Sixteen-free side chains: reading a nanobody interface one mutant at a time

The target is an mRNA interferase from Microbacteriaceae.

Target sequence: MRRGDVVAVRPDPAEPGEASKTRPCLVVSNDGANEAATTMGRGTITIVPVTTNVANARGEFQVLVSDGEALEAMGLTSTSKVQAEQVRTVSVERLAGIRGAAPGWVMQQVDHALRFHLSL

Starting nanobody, numbered sequentially along the chain: DVQLVESGGGLVQPGGSLRLSCAASGDPFDVGFNGWYRQAPGKQRELVATIFANGFKYYADSVKGRFTISRDNAKNTVYLQMNSLRPEDTAVYYCNALFRGNPSGGRVYWGQGTLVTVSS

This is the structural model for those sequences.
Amino acid sequence: MRRGDVVAVRPDPAEPGEASKTRPCLVVSNDGANEAATTMGRGTITIVPVTTNVANARGEFQVLVSDGEALEAMGLTSTSKVQAEQVRTVSVERLAGIRGAAPGWVMQQVDHALRFHLSL
Amino acid sequence: DVQLVESGGGLVQPGGSLRLSCAASGDPFDVGFNGWYRQAPGKQRELVATIFANGFKYYADSVKGRFTISRDNAKNTVYLQMNSLRPEDTAVYYCNALFRGNPSGGRVYWGQGTLVTVSS
Repeated sequence: MRRGDVVAVRPDPAEPGEASKTRPCLVVSNDGANEAATTMGRGTITIVPVTTNVANARGEFQVLVSDGEALEAMGLTSTSKVQAEQVRTVSVERLAGIRGAAPGWVMQQVDHALRFHLSL
Repeated sequence: DVQLVESGGGLVQPGGSLRLSCAASGDPFDVGFNGWYRQAPGKQRELVATIFANGFKYYADSVKGRFTISRDNAKNTVYLQMNSLRPEDTAVYYCNALFRGNPSGGRVYWGQGTLVTVSS
């Protein structure tokens, strides 16, 4: 698992059928941290959520992905929004697989959004 | 291009066992097996098991303790050992893999599927 991978993450709270209900998230932690966390089986990684709810705020802390090739590479089926302001850690126990990987230009925009959000 | 071929499906009685194989071939640069999915008639495809490059594994709750995912890197093949099979396990089983093309991001490849029927 690498930085820029789009992973399936089980959401909270859990409902009936929760094992099949996952959300795409973009991995933003570094590769060394990701390897260590998954090797332990109980570690955490840092992600930003991806949503198809694109109906509002376009601020400098979110990245819209509408390019067909980028969506396909990321394992996304429709125009999506990467919510860098919602950066968070998740336990690797909630990971349910890799859906794809973001192109370099998407990751560059996500990097800018994270820096904006965190004042870096 | 990458081609994935599943095999090992068939008809089996409840309580029986099957071993599915997923072999990768073609001209891959960085092919990583992701996991096994299944689709019953009229239902959406669901994740069954995942294997990460470092050997970390995920199982859906419905198969945990009964199914085992494994990988043979020398043969470029992923396996799903299915024990204590139930009629509810009846589905077409698919494997997938992530190819990480530089700089285009990733692409997920799917096999054609292998049918598993569990019936008295």

Every structure and outcome here comes from computation, not from a binding measurement.

1. What happens with methionine in place of Phe56 and tyrosine in place of Gly105? The nanobody's Phe56, in CDR2, rests against target Gly41 and Val92, while Gly105, in CDR3, grazes target Ala101, Ala102 and Pro103. Result: The mutant is predicted to bind more weakly. It has no reliable pose, so its contacts cannot be read and neither substitution can be singled out.

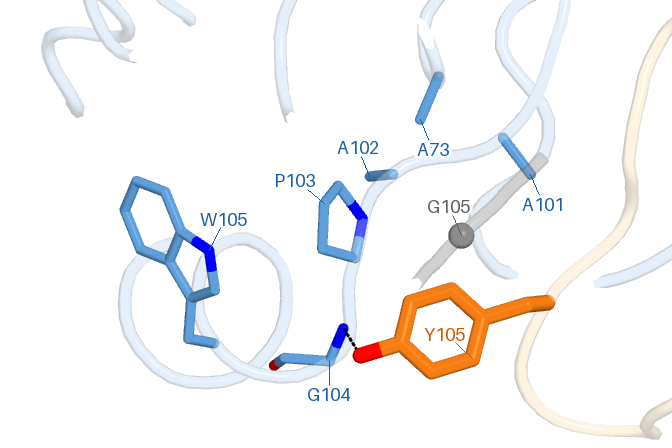
Tyrosine in place of Gly105 near target Ala101, Ala102 and Pro103, with the old side chain gray, the new one orange and target residues blue. In every panel, a dashed line is a polar contact in that particular model; a bond that most other predictions lack is treated as absent in the text.

2. How does threonine fare in place of Arg107? This CDR3 arginine forms a salt bridge with target Glu72. Result: The modelled interaction gets weaker. Thr107 finds no lasting partner, and the backbone hydrogen bond from binder Gly106 to target Ala101 also goes. A short, neutral side chain cannot keep the salt bridge, but the cost may also reflect the disturbed loop.

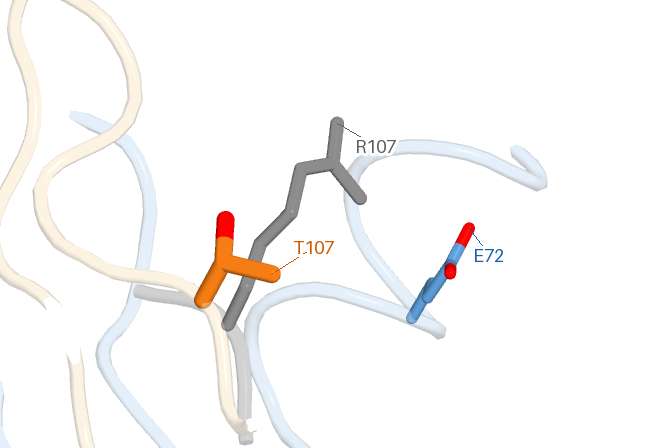
Threonine in place of Arg107, shown with target Glu72.

3. What about tyrosine in place of Arg100 and alanine in place of Val108, both in CDR3? Arg100 pairs with target Asp5 and lies against target Arg2 despite their like charges. Val108 just brushes target Arg99 and Gly100. Result: Predicted binding is greatly reduced, and no dependable pose emerges. Losing the charge that meets Asp5 is a plausible cause, though the alanine may contribute.

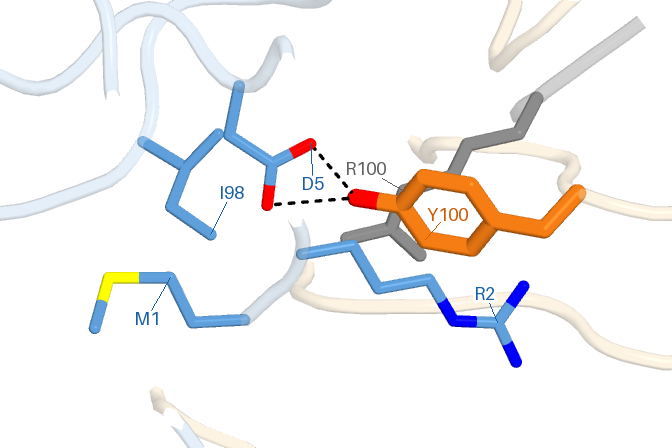
Tyrosine in place of Arg100, with target Met1, Arg2, Asp5 and Ile98.

4. What follows from tyrosine in place of Ser104 and histidine in place of Gly105? In CDR3, Ser104 lightly touches target Ala73 and Pro103, and Gly105 skims target Ala101 to Pro103. Result: The pair is predicted to be deleterious. His105 settles against target Ala101 and Tyr104 makes no stable contact, while binder Gly106 loses its backbone bond to Ala101. The added bulk may push the loop out of position.

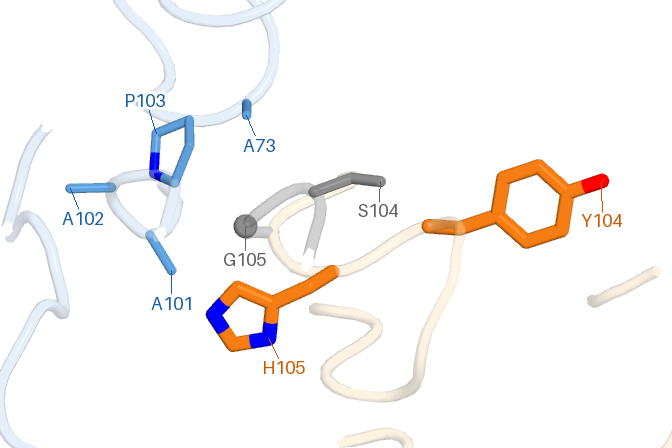
Histidine in place of Gly105 and tyrosine in place of Ser104, beside target Ala73, Ala101, Ala102 and Pro103.

5. What do serine in place of Gly105 and arginine in place of Gly106 do? Gly105 sits at the edge of the interface, and Gly106 bonds backbone to backbone with target Ala101. Result: The modelled interaction gets much weaker, with no trustworthy pose. Glycine allows backbone shapes that other residues resist, so replacing both may restrict this stretch of CDR3.

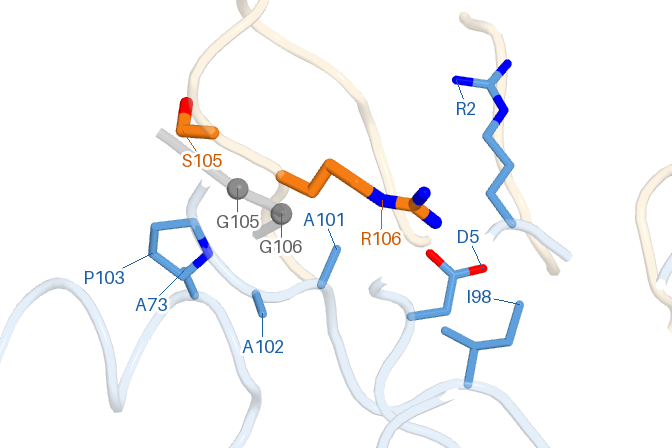
Serine in place of Gly105 and arginine in place of Gly106, overlaid on the earlier design's pose near target Ala73 and Ala101 to Pro103.

6. How do phenylalanine in place of Tyr58 and arginine in place of Gly105 compare with the starting design? Tyr58, in CDR2, leans on target Ala96, and Gly105 grazes target Ala101 to Pro103. Result: The combination is predicted to be severely damaging, and its pose is uncertain. Suspicion falls on position 105, replaced in several mutants with weaker predicted binding, but it has never been changed alone.

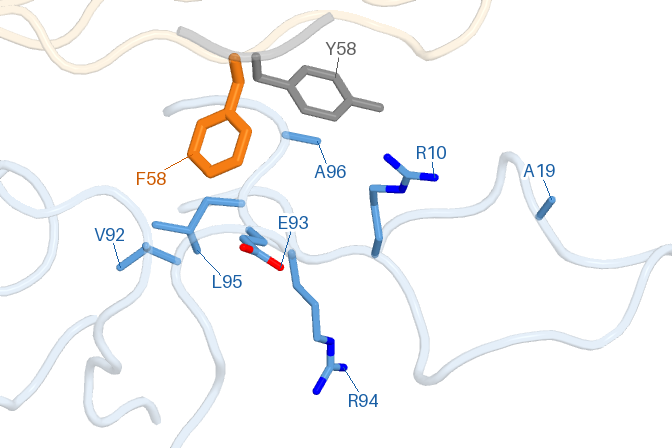
Phenylalanine in place of Tyr58, with target Arg10 and Val92 to Ala96.

7. What is the effect of serine in place of Gly106 by itself? The glycine's backbone is hydrogen-bonded to that of target Ala101. Result: Predicted binding is essentially unchanged, and the starting sequence remains the best design so far. Ser106 also bonds to the Ala101 backbone, so a small side chain seems to fit. The salt bridge from binder Arg107 to target Glu72 disappears at no clear cost, suggesting that it alone does not explain mutant 2.

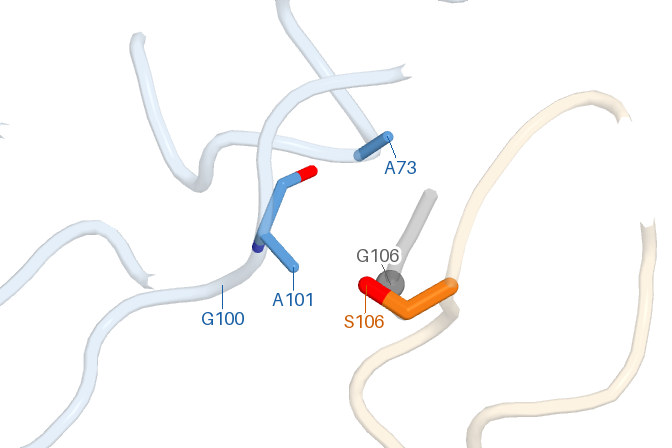
Serine in place of Gly106, with target Ala73, Gly100 and Ala101.

8. What does leucine do in place of Tyr58? The CDR2 tyrosine lies against target Ala96. Result: This mutant is predicted to bind more tightly and becomes the best design so far. Leu58 packs against target Leu95, while binder Phe52 gains contact with target Met1 and binder Asn54 with target Glu35. A smaller, branched hydrocarbon may suit this nonpolar patch better than a ring, letting CDR2 settle closer.

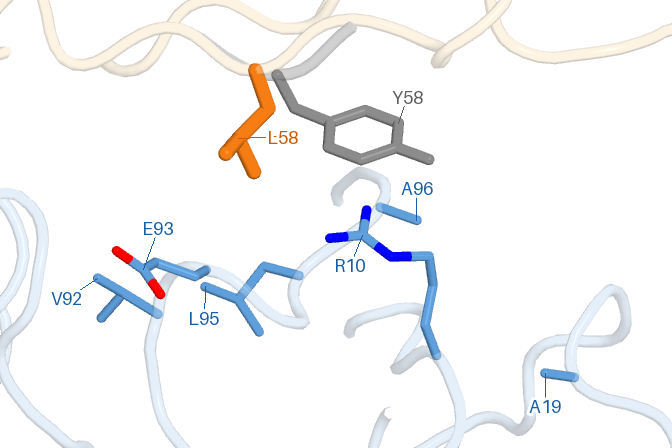
Leucine in place of Tyr58, with target Arg10, Val92, Glu93, Leu95 and Ala96.

9. Building on that design, what about arginine in place of Leu58 and proline in place of Ser104? Leu58 contacts target Leu95, and Ser104 only skims target Ala73 and Pro103. Result: Predicted binding is reduced. Arg58 hydrogen-bonds to the backbone of target Glu93 and Leu95 but brings its positive charge near target Arg10. Pro104 holds no contact, and binder Pro103 and Gly106 lose their backbone bonds to target Gly104 and Ala101. Charge repulsion, a stiffened loop or both could be responsible.

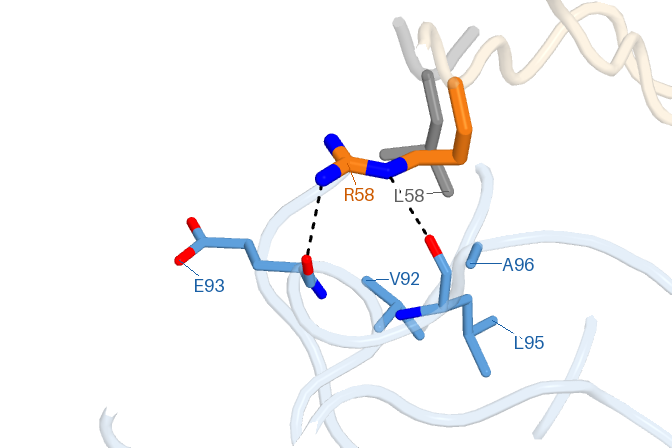
Arginine in place of Leu58, with target Val92, Glu93, Leu95 and Ala96.

10. How does arginine behave in place of Asn54? This CDR2 asparagine touches target Glu35 and hydrogen-bonds to Thr38, both in a helix. Result: The substitution is predicted to be deleterious. Arg54 gains a salt bridge to Glu35 but gives up the Thr38 bond. A well-placed bond from a short side chain is probably worth more here than a charge pair made by a long, flexible one.

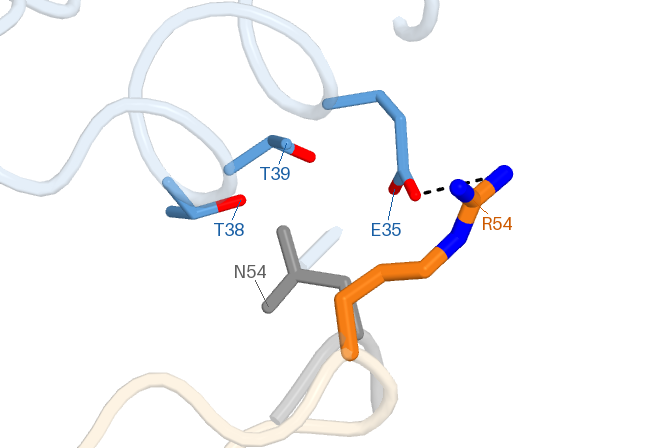
Arginine in place of Asn54, with target Glu35, Thr38 and Thr39.

11. What happens with methionine alone in place of Phe56? In the best design so far, this CDR2 ring covers target Thr38, Gly41 and Val92. Result: The mutant is predicted to bind more weakly. Met56 touches the same residues, though binder Pro103 loses its backbone bond to target Gly104. The local contacts offer little explanation, but a flat, rigid ring may fit over Gly41 better than a flexible chain.

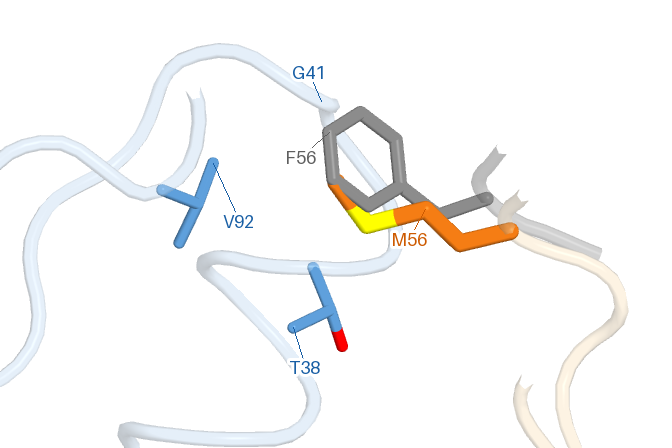
Methionine in place of Phe56, with target Thr38, Gly41 and Val92.

12. What comes of tyrosine in place of Phe52? The phenylalanine, in CDR2, nestles among target Met1, Leu95 and Ile98. Result: Predicted binding is sharply reduced. Tyr52 retains only Met1, and the CDR3 backbone bonds to target Ala101 and Gly104 vanish. This hydrophobic pocket probably has neither room nor a partner for the added hydroxyl.

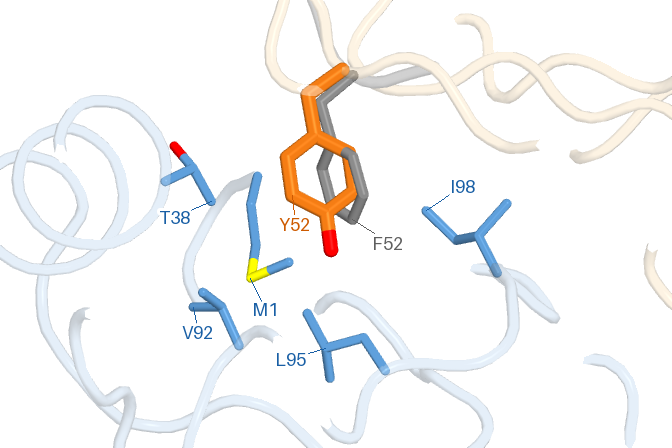
Tyrosine in place of Phe52, with target Met1, Thr38, Val92, Leu95 and Ile98.

13. And what of leucine in place of Phe52, together with serine in place of Gly106? Phe52 contacts target Met1, Leu95 and Ile98, and Gly106 bonds to the backbone of target Ala101. Result: The modelled interaction gets stronger, and both substitutions enter the best design so far. The pose shifts, with Leu52 meeting target Met1, Thr38 and Ile98, and Ser106 making no steady contact. Binder Phe33 reaches target Gly100, framework Leu47 moves from target Ala96 to Gly97, and binder Thr50 bonds to the Ile98 backbone. Since serine was predicted to be neutral in mutant 7, the compact leucine is the likelier cause, though it was not tried alone.

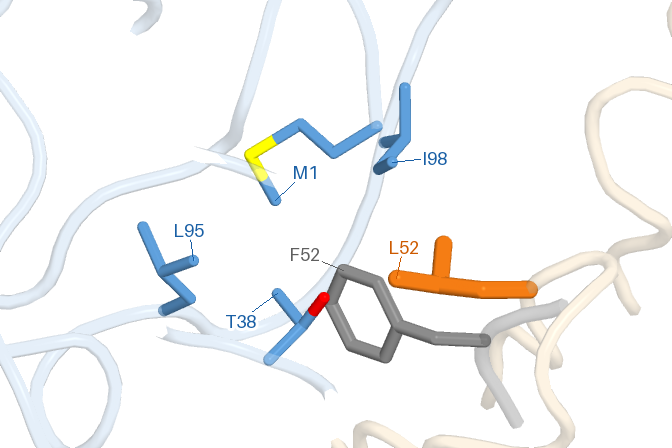
Leucine in place of Phe52, with target Met1, Thr38, Leu95 and Ile98.

14. What do glycine in place of Asp30 and lysine in place of Arg100 bring? Asp30, in CDR1, forms a salt bridge with target Arg2, and Arg100, in CDR3, lies along Arg2 and pairs with target Asp5. Result: The pair is predicted to be highly damaging. Both salt bridges go, as Gly30 has no stable contact and Lys100 merely grazes Arg2. Positive charge alone evidently does not preserve the Asp5 pairing in this mutant, although the two losses cannot be weighed separately.

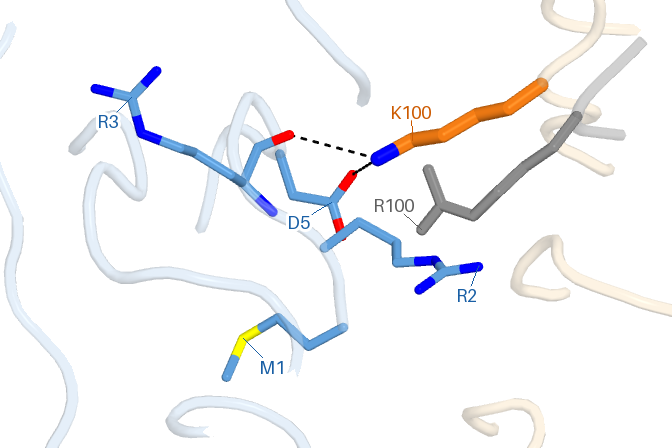
Lysine in place of Arg100, with target Met1, Arg2, Arg3 and Asp5.

15. How do tyrosine in place of Ser104 and leucine in place of Val108 fare? In this pose, CDR3 Ser104 has no regular partner, and Val108 brushes target Ala73 and Gly100. Result: Predicted binding is improved, and both substitutions are carried into the best design so far. Tyr104 still makes no persistent contact, while Leu108 extends its light touch to target Glu72 and Arg99. Such faint contacts do not really explain the gain, and neither substitution can take sole credit.

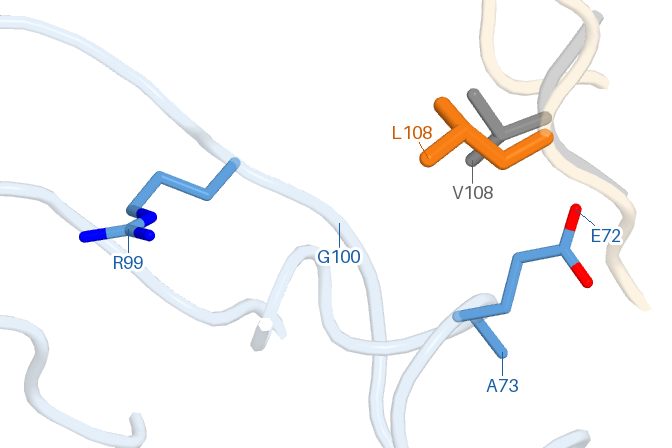
Leucine in place of Val108, with target Glu72, Ala73, Arg99 and Gly100.

16. What happens with leucine in place of Phe33 and arginine in place of Tyr59? Phe33, in CDR1, spans target Ile98 and Gly100, and the backbone of Tyr59, in CDR2, bonds to target Arg10. Result: This mutant is predicted to bind far more weakly. Leu33 keeps Ile98 but loses Gly100, and binder Leu52 loses target Met1. Arg59 retains the backbone bond. Reduced packing may be the cause, as may another positive charge near Arg10.

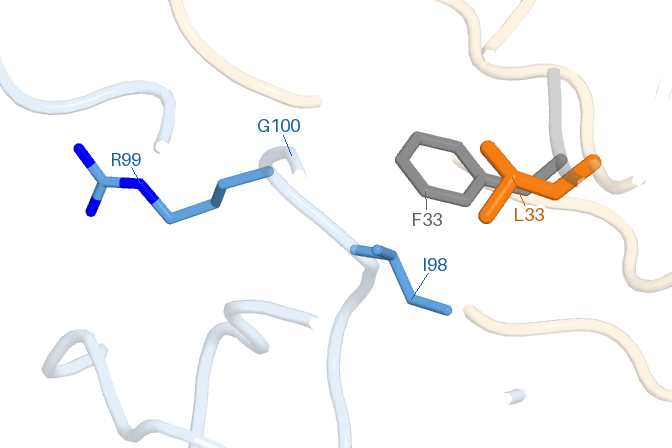
Leucine in place of Phe33, with target Ile98, Arg99 and Gly100.

The best design overall is mutant 15, which carries Leu52, Leu58, Tyr104, Ser106 and Leu108. It has a confidently modelled interface and is predicted to bind much more tightly than the starting nanobody.

Final sequence: DVQLVESGGGLVQPGGSLRLSCAASGDPFDVGFNGWYRQAPGKQRELVATILANGFKLYADSVKGRFTISRDNAKNTVYLQMNSLRPEDTAVYYCNALFRGNPYGSRLYWGQGTLVTVSS

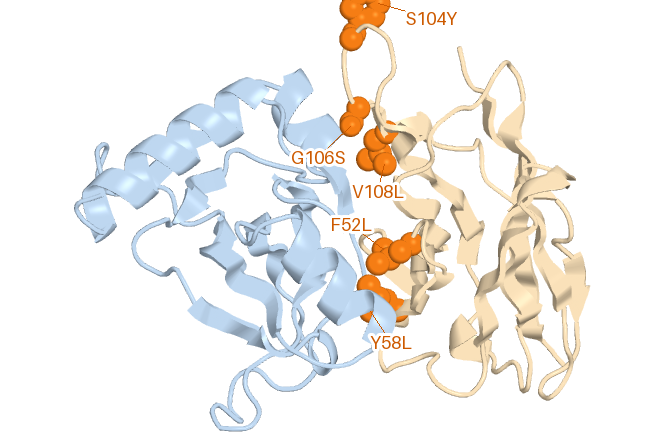
The final complex, with the target pale blue, the binder pale orange and the side chains that differ from the start as orange spheres.

What does this target want from a binder? The predictions favor nonpolar packing along target Leu95 to Ala101, supplied by binder Phe33, Leu47, Thr50, Leu52, Leu58 and Leu98, with Thr50 also bonding to the Ile98 backbone. Leucine suits positions 52 and 58, while an aromatic ring is favored at 56 and possibly at 33. Around that core, they favor asparagine at 54 for target Glu35 and Thr38, and arginine at 100 for target Asp5. Target Arg10 is met by binder Asp61 and the Tyr59 backbone.

The predictions argue against a hydroxyl on the ring at 52, arginine at 54 and threonine at 107. On the less certain evidence of paired substitutions, they also discourage adding positive charge near target Arg10, or replacing binder Asp30, Arg100 or Gly105.